# Side-chain swaps in a minibinder against a DUF2283 protein

The target is a bacterial DUF2283 domain-containing protein.

Target sequence: MDIRYFQDTDTLLLVFNQNEVVSTDDLNENMLVDLDENGNPVSLTIEHATSVTNVNGLSFHQINGDTVRELVAI

Starting binder: NPAIRVRREPGGRVIIDVFVDELTPEDMAEVASIARALKEAGIPFKVNYKMKNYTGKAMKKFEQLRQIIRSIQQ

A model of the two together, with the target as the first chain:
Amino acid sequence: MDIRYFQDTDTLLLVFNQNEVVSTDDLNENMLVDLDENGNPVSLTIEHATSVTNVNGLSFHQINGDTVRELVAI
Amino acid sequence: NPAIRVRREPGGRVIIDVFVDELTPEDMAEVASIARALKEAGIPFKVNYKMKNYTGKAMKKFEQLRQIIRSIQQ
Repeated sequence: MDIRYFQDTDTLLLVFNQNEVVSTDDLNENMLVDLDENGNPVSLTIEHATSVTNVNGLSFHQINGDTVRELVAI
Repeated sequence: NPAIRVRREPGGRVIIDVFVDELTPEDMAEVASIARALKEAGIPFKVNYKMKNYTGKAMKKFEQLRQIIRSIQQ
């Protein structure tokens, strides 16, 4: 998964894979999802990202039952 | 025009595929003109914003065009 923040437009992009985009669908005014031919997500675009999240930090945890593995904390 | 493909779905909805990586300012005006004509004719349509390389330049063009299209569809 590739996460990109475009500072000039305050846009957060999540890229899930490299599949061909067949359809792009508005979820709301600030959110758009790209779909492949099977309807699976390829990417998610979030505009005005600083209004809904902190773009200067990231944490990633894997949860397996009672076990928590922290892979990223920045 | 290699940046714009207009097609019709079964059922009559018009699909405008926009290849954002190749989009010029003239092409953006053409997409807006097509979308406005369809809106005025009462013909349902959808725009797909296709990008190969989620670069800062491509994302900026995409966001500009999406704002225009959403304004037309209001």

All structures and binding effects here are computed predictions, not experimental measurements.

## E to K at position 40

Q: Binder E40, in the first helix, has no steady target contact. Is binding lost on swapping it for K?

A: No, predicted binding is preserved, probably because K40 makes no steady contact either. The starting design remains the parent, the best design so far.

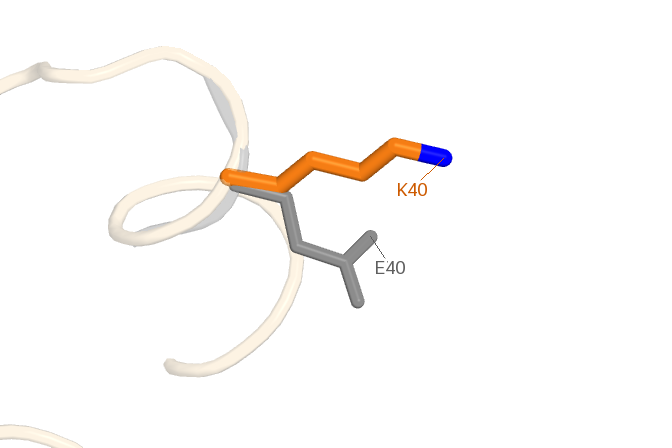
E to K at position 40, with the old side chain gray, the new one orange, and no target residue (blue in close-ups) near enough to draw. Throughout, dashed lines are the polar contacts of just the one model drawn; the discussion ignores those that don't recur across predictions.

## P to R at position 2, Y to L at position 49

Q: Binder P2 has no steady contact, while Y49, in the third strand, rests on target L32 and makes a backbone hydrogen bond to target T24. How do R2 and L49 change the interaction?

A: They are predicted to strengthen it, and this variant becomes the parent. R2 finds no partner, and L49 keeps the backbone bond but leaves L32. Binder F19, K50 and Y54 gain packing on target V22, V21 and F6 respectively, while some backbone bonds vanish. The binder may sit more snugly, but neither swap can be credited alone.

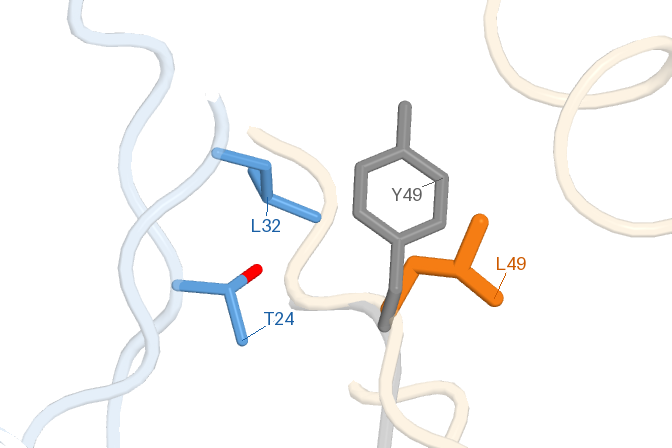
Y to L at position 49, beside target T24 and L32.

## K to I at position 50

Q: Binder K50, in the third strand, lies against target V21 and D34. With I there, does the binder hold more firmly?

A: No, far less firmly in the prediction, so the parent stays. I50 keeps only V21. This parent may depend on having a positive side chain beside acidic D34.

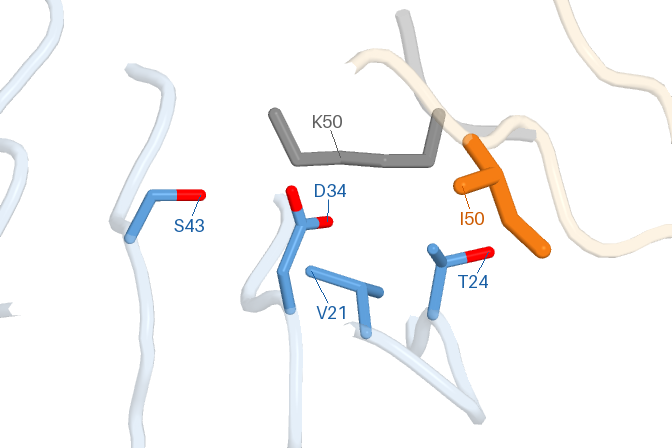
K to I at position 50, near target V21 and D34.

## Y to L at position 54

Q: Binder Y54, in a loop, rests on target F6 and L13. Is L there a help, a hindrance, or neither?

A: A large predicted hindrance, and it is dropped. No reliable bound arrangement emerges. Leucine may be too small to replace the aromatic ring on this nonpolar patch.

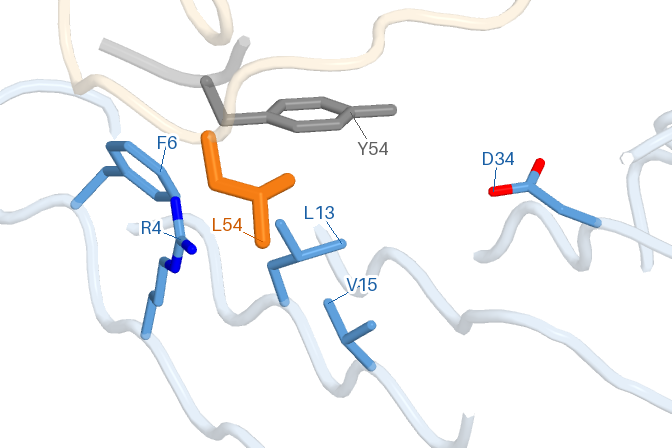
Y to L at position 54, overlaid on the parent's pose near target F6 and L13.

## Y to F at position 54, R to A at position 66

Q: Binder Y54 touches target F6 and L13. Binder R66, in the second helix, forms salt bridges with target D26 and E47 and leans on L32. Is binding lost with F54 and A66?

A: Yes, predicted binding declines sharply, and neither is kept. The binder's placement becomes uncertain. Losing the salt bridges, the tyrosine hydroxyl, or both could be responsible.

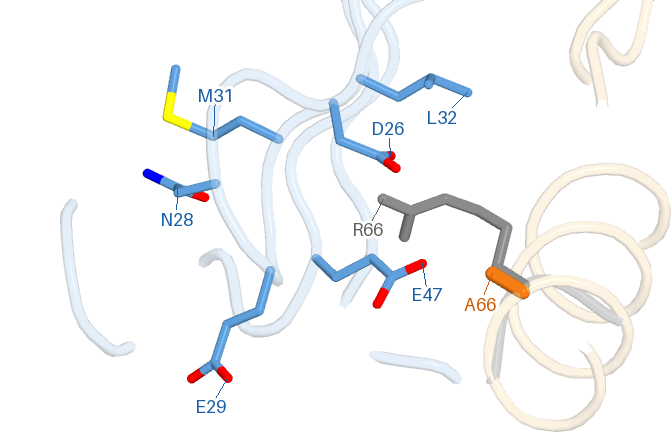
R to A at position 66, overlaid on the parent's pose near target D26, L32 and E47.

## E to D at position 63

Q: Binder E63, in the second helix, touches target T9, T11 and the similarly charged E47, hydrogen-bonding to T11. How does D change the interaction?

A: It is predicted to weaken it greatly, so E63 stays. No dependable complex emerges. The charge is unchanged, suggesting that aspartate's shorter reach or poorer fit in helices matters.

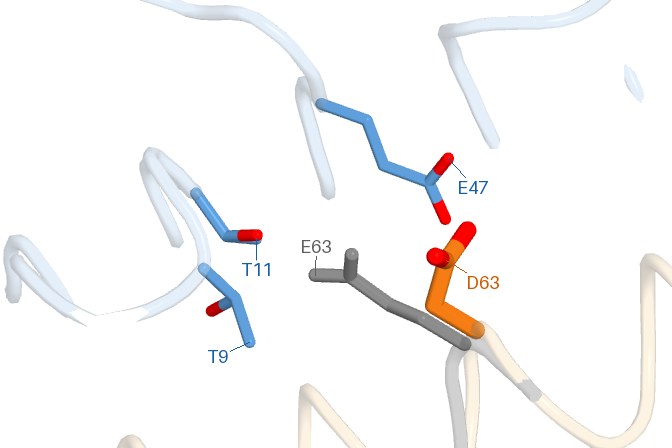
E to D at position 63, overlaid on the parent's pose near target T9, T11 and E47.

## F to R at position 62

Q: Binder F62, in the second helix, sits against target L32. With R there, does the binder hold more firmly?

A: Yes, more firmly in the prediction, and this becomes the parent. R62 still touches L32, adding a salt bridge to target D34 and a hydrogen bond to target T45. Binder Y54 also gains hydrogen bonds to target R4 and D34. Arginine probably suits this mixed surface because its stem packs while its tip reaches polar partners.

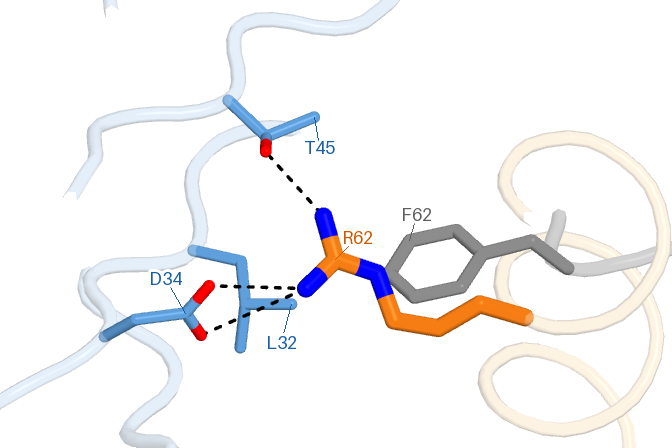
F to R at position 62, beside target L32, D34 and T45.

## K to A at position 46, E to K at position 63

Q: Binder K46, in the third strand, forms a salt bridge with target D25 and hydrogen-bonds to target S23 and the T24 backbone. Binder E63 abuts target E47. What is the verdict on A46 with K63?

A: A predicted hindrance, and the parent stays. A46 loses those contacts. K63 bonds to the target's T9 backbone and pairs with E47, but binder R66 loses its own bridge to E47. The new pairing probably cannot repay these losses.

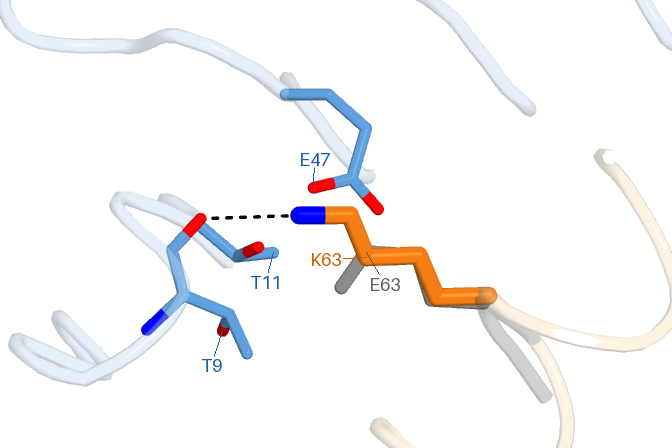
E to K at position 63, beside target T9, T11 and E47.

## K to E at position 46, R to K at position 70

Q: Binder K46 pairs with target D25. Binder R70, in the second helix, pairs with target D26 and touches E29. Is binding lost with E46 and K70?

A: Yes, computed binding falls steeply, and both are discarded. The binder cannot be placed reliably. Repulsion between E46 and D25 is plausible, though K70 may contribute.

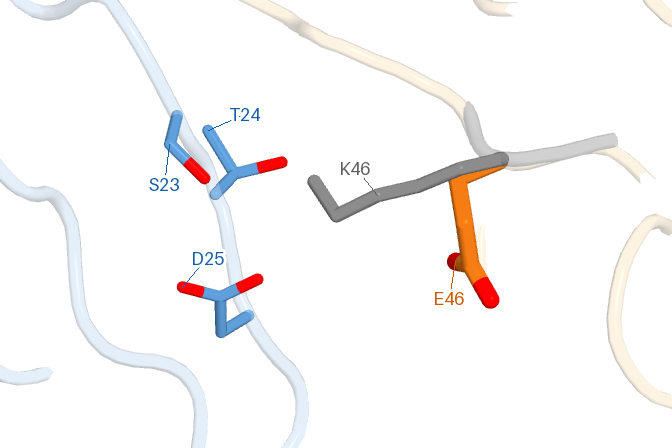
K to E at position 46, overlaid on the parent's pose near target S23, T24 and D25.

## K to M at position 46, R to K at position 70

Q: Binder K46 and R70 pair with target D25 and D26. How do M46 and K70 change the interaction?

A: They are expected to weaken it greatly, so the parent stays. The bound arrangement is again uncertain. Methionine offers length without charge, which may be insufficient, but its effect cannot be separated from that of K70.

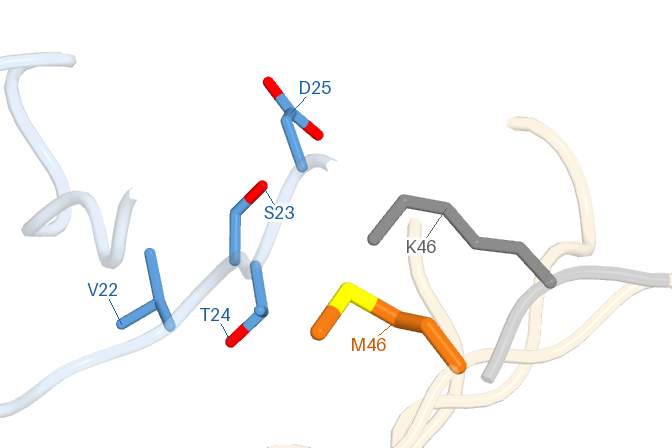
K to M at position 46, near target S23, T24 and D25.

## R to E at position 70

Q: Binder R70 meets target D26 and E29. With E there, does the binder hold more firmly?

A: No, far less firmly as modelled, and the swap is dropped. No trustworthy placement emerges. These acidic target residues probably repel glutamate.

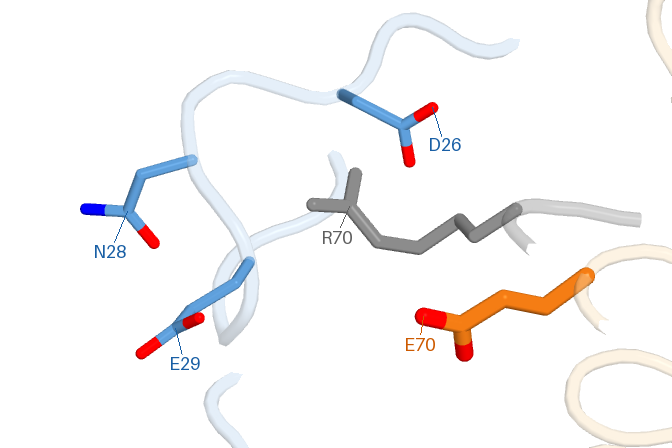
R to E at position 70, near target D26, N28 and E29.

## Y to D at position 54

Q: Binder Y54 now lies against target L13, V15 and S43, hydrogen-bonding to D34, S43 and, through its backbone, R4. Does D help, hinder, or neither?

A: It greatly hinders predicted binding, so Y54 stays. D54 forms a salt bridge with R4 and touches L13, but loses the other contacts. A new charge pair seems a poor trade for the ring and hydroxyl.

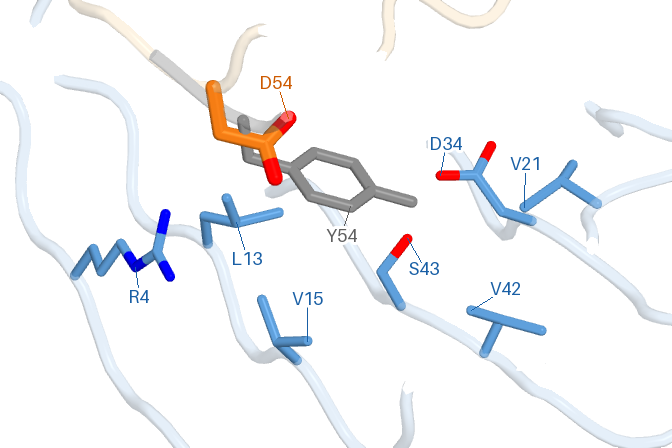
Y to D at position 54, near target R4, L13, V15, D34 and S43.

## Y to F at position 54, R to L at position 62

Q: Binder Y54 hydrogen-bonds to target D34 and S43, while binder R62 engages target L32, D34 and T45. Is binding lost with F54 and L62?

A: Yes, predicted binding drops sharply, and neither is kept. The complex cannot be modelled confidently. Both swaps remove polar groups, possibly leaving D34 without partners.

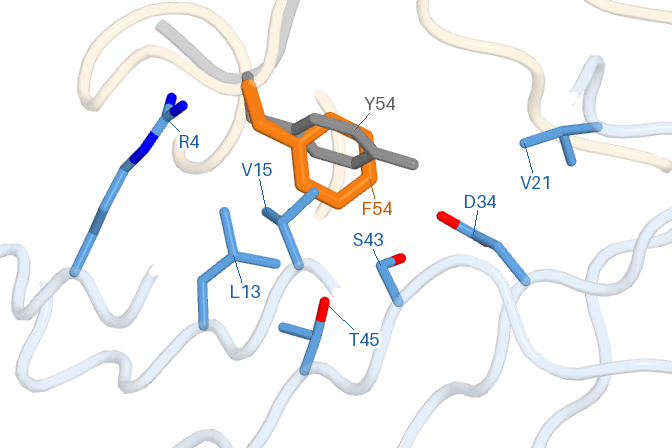
Y to F at position 54, overlaid on the parent's pose near target L13, D34 and S43.

## M to P at position 51

Q: Binder M51, in the loop after the third strand, has no steady target contact. How does P change the interaction?

A: It is predicted to strengthen it, and this variant becomes the parent. P51 only grazes target D34, which hardly explains the gain. However, binder K50 gains a hydrogen bond to the target's V21 backbone, and binder N53 a backbone bond to target R4. Proline may stiffen the loop in a useful shape.

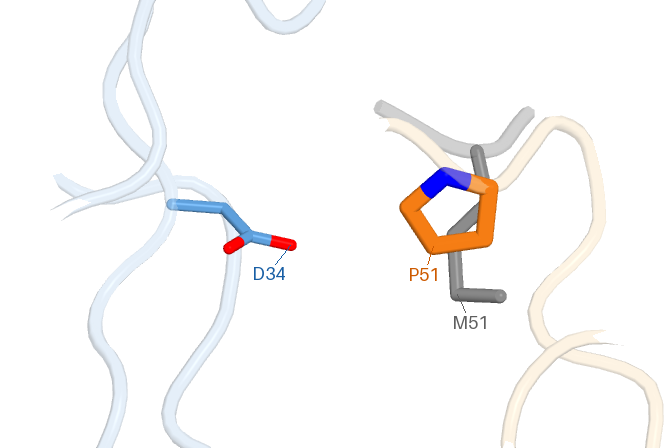
M to P at position 51, near target D34.

## K to I at position 50, beside P51

Q: Binder K50 now touches target V21 and V22 and bonds to the V21 backbone. With I there, does this parent hold more firmly?

A: No, about as firmly in the prediction, and K50 stays. I50 again touches only V21. The swap may cost less than before because binder R62 and Y54, rather than K50, now engage target D34.

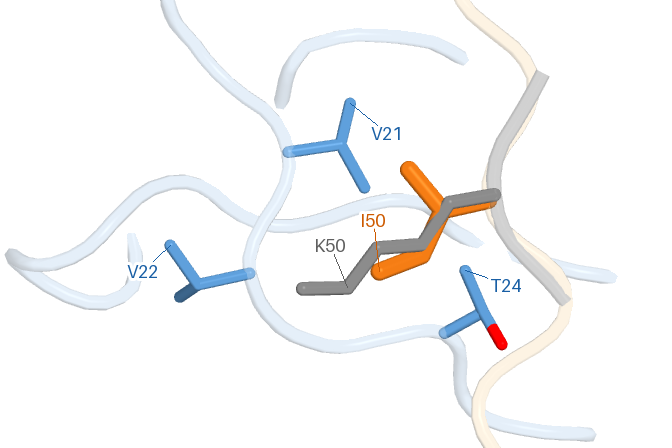
K to I at position 50, near target V21, V22 and T24.

## R to Q at position 70

Q: Binder R70 pairs with target D26 and rests on E29. Is Q a help, a hindrance, or neither?

A: Neither, really, by prediction, and the parent stays. Q70 only brushes target D26, N28 and E29. The salt bridge appears dispensable, supporting repulsion as the trouble with glutamate.

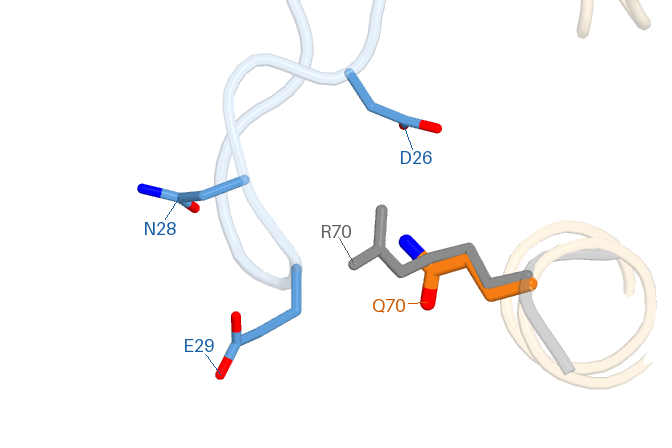
R to Q at position 70, near target D26, N28 and E29.

## What this target wants from a binder

The best design overall: NRAIRVRREPGGRVIIDVFVDELTPEDMAEVASIARALKEAGIPFKVNLKPKNYTGKAMKKREQLRQIIRSIQQ

It carries P to R at position 2, Y to L at position 49, M to P at position 51 and F to R at position 62, and is predicted to bind far better than the start.

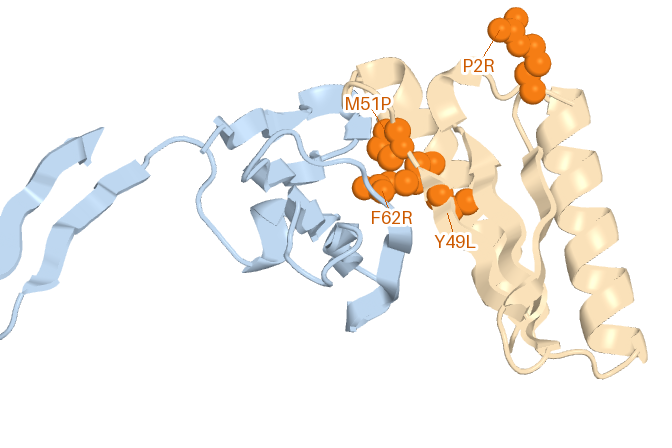
The final complex, with the target pale blue, the binder pale orange and the changed side chains as orange spheres.

The predictions favor a binder strand hydrogen-bonded to target T24, with long, positive side chains facing the target's acids: binder K46 at D25, R62 at D34, and R66 at D26 and E47. Support for K46 and R66 comes only from contacts and paired swaps. They also favor tyrosine at binder position 54, combining packing with hydrogen bonds, and proline at 51, probably for loop shape.

They argue against L or D at binder position 54, shortening E63 to D, and negative charge at 70, where neutral Q is tolerated. Binder position 50 accepts isoleucine only in the later parent, where other residues engage target D34.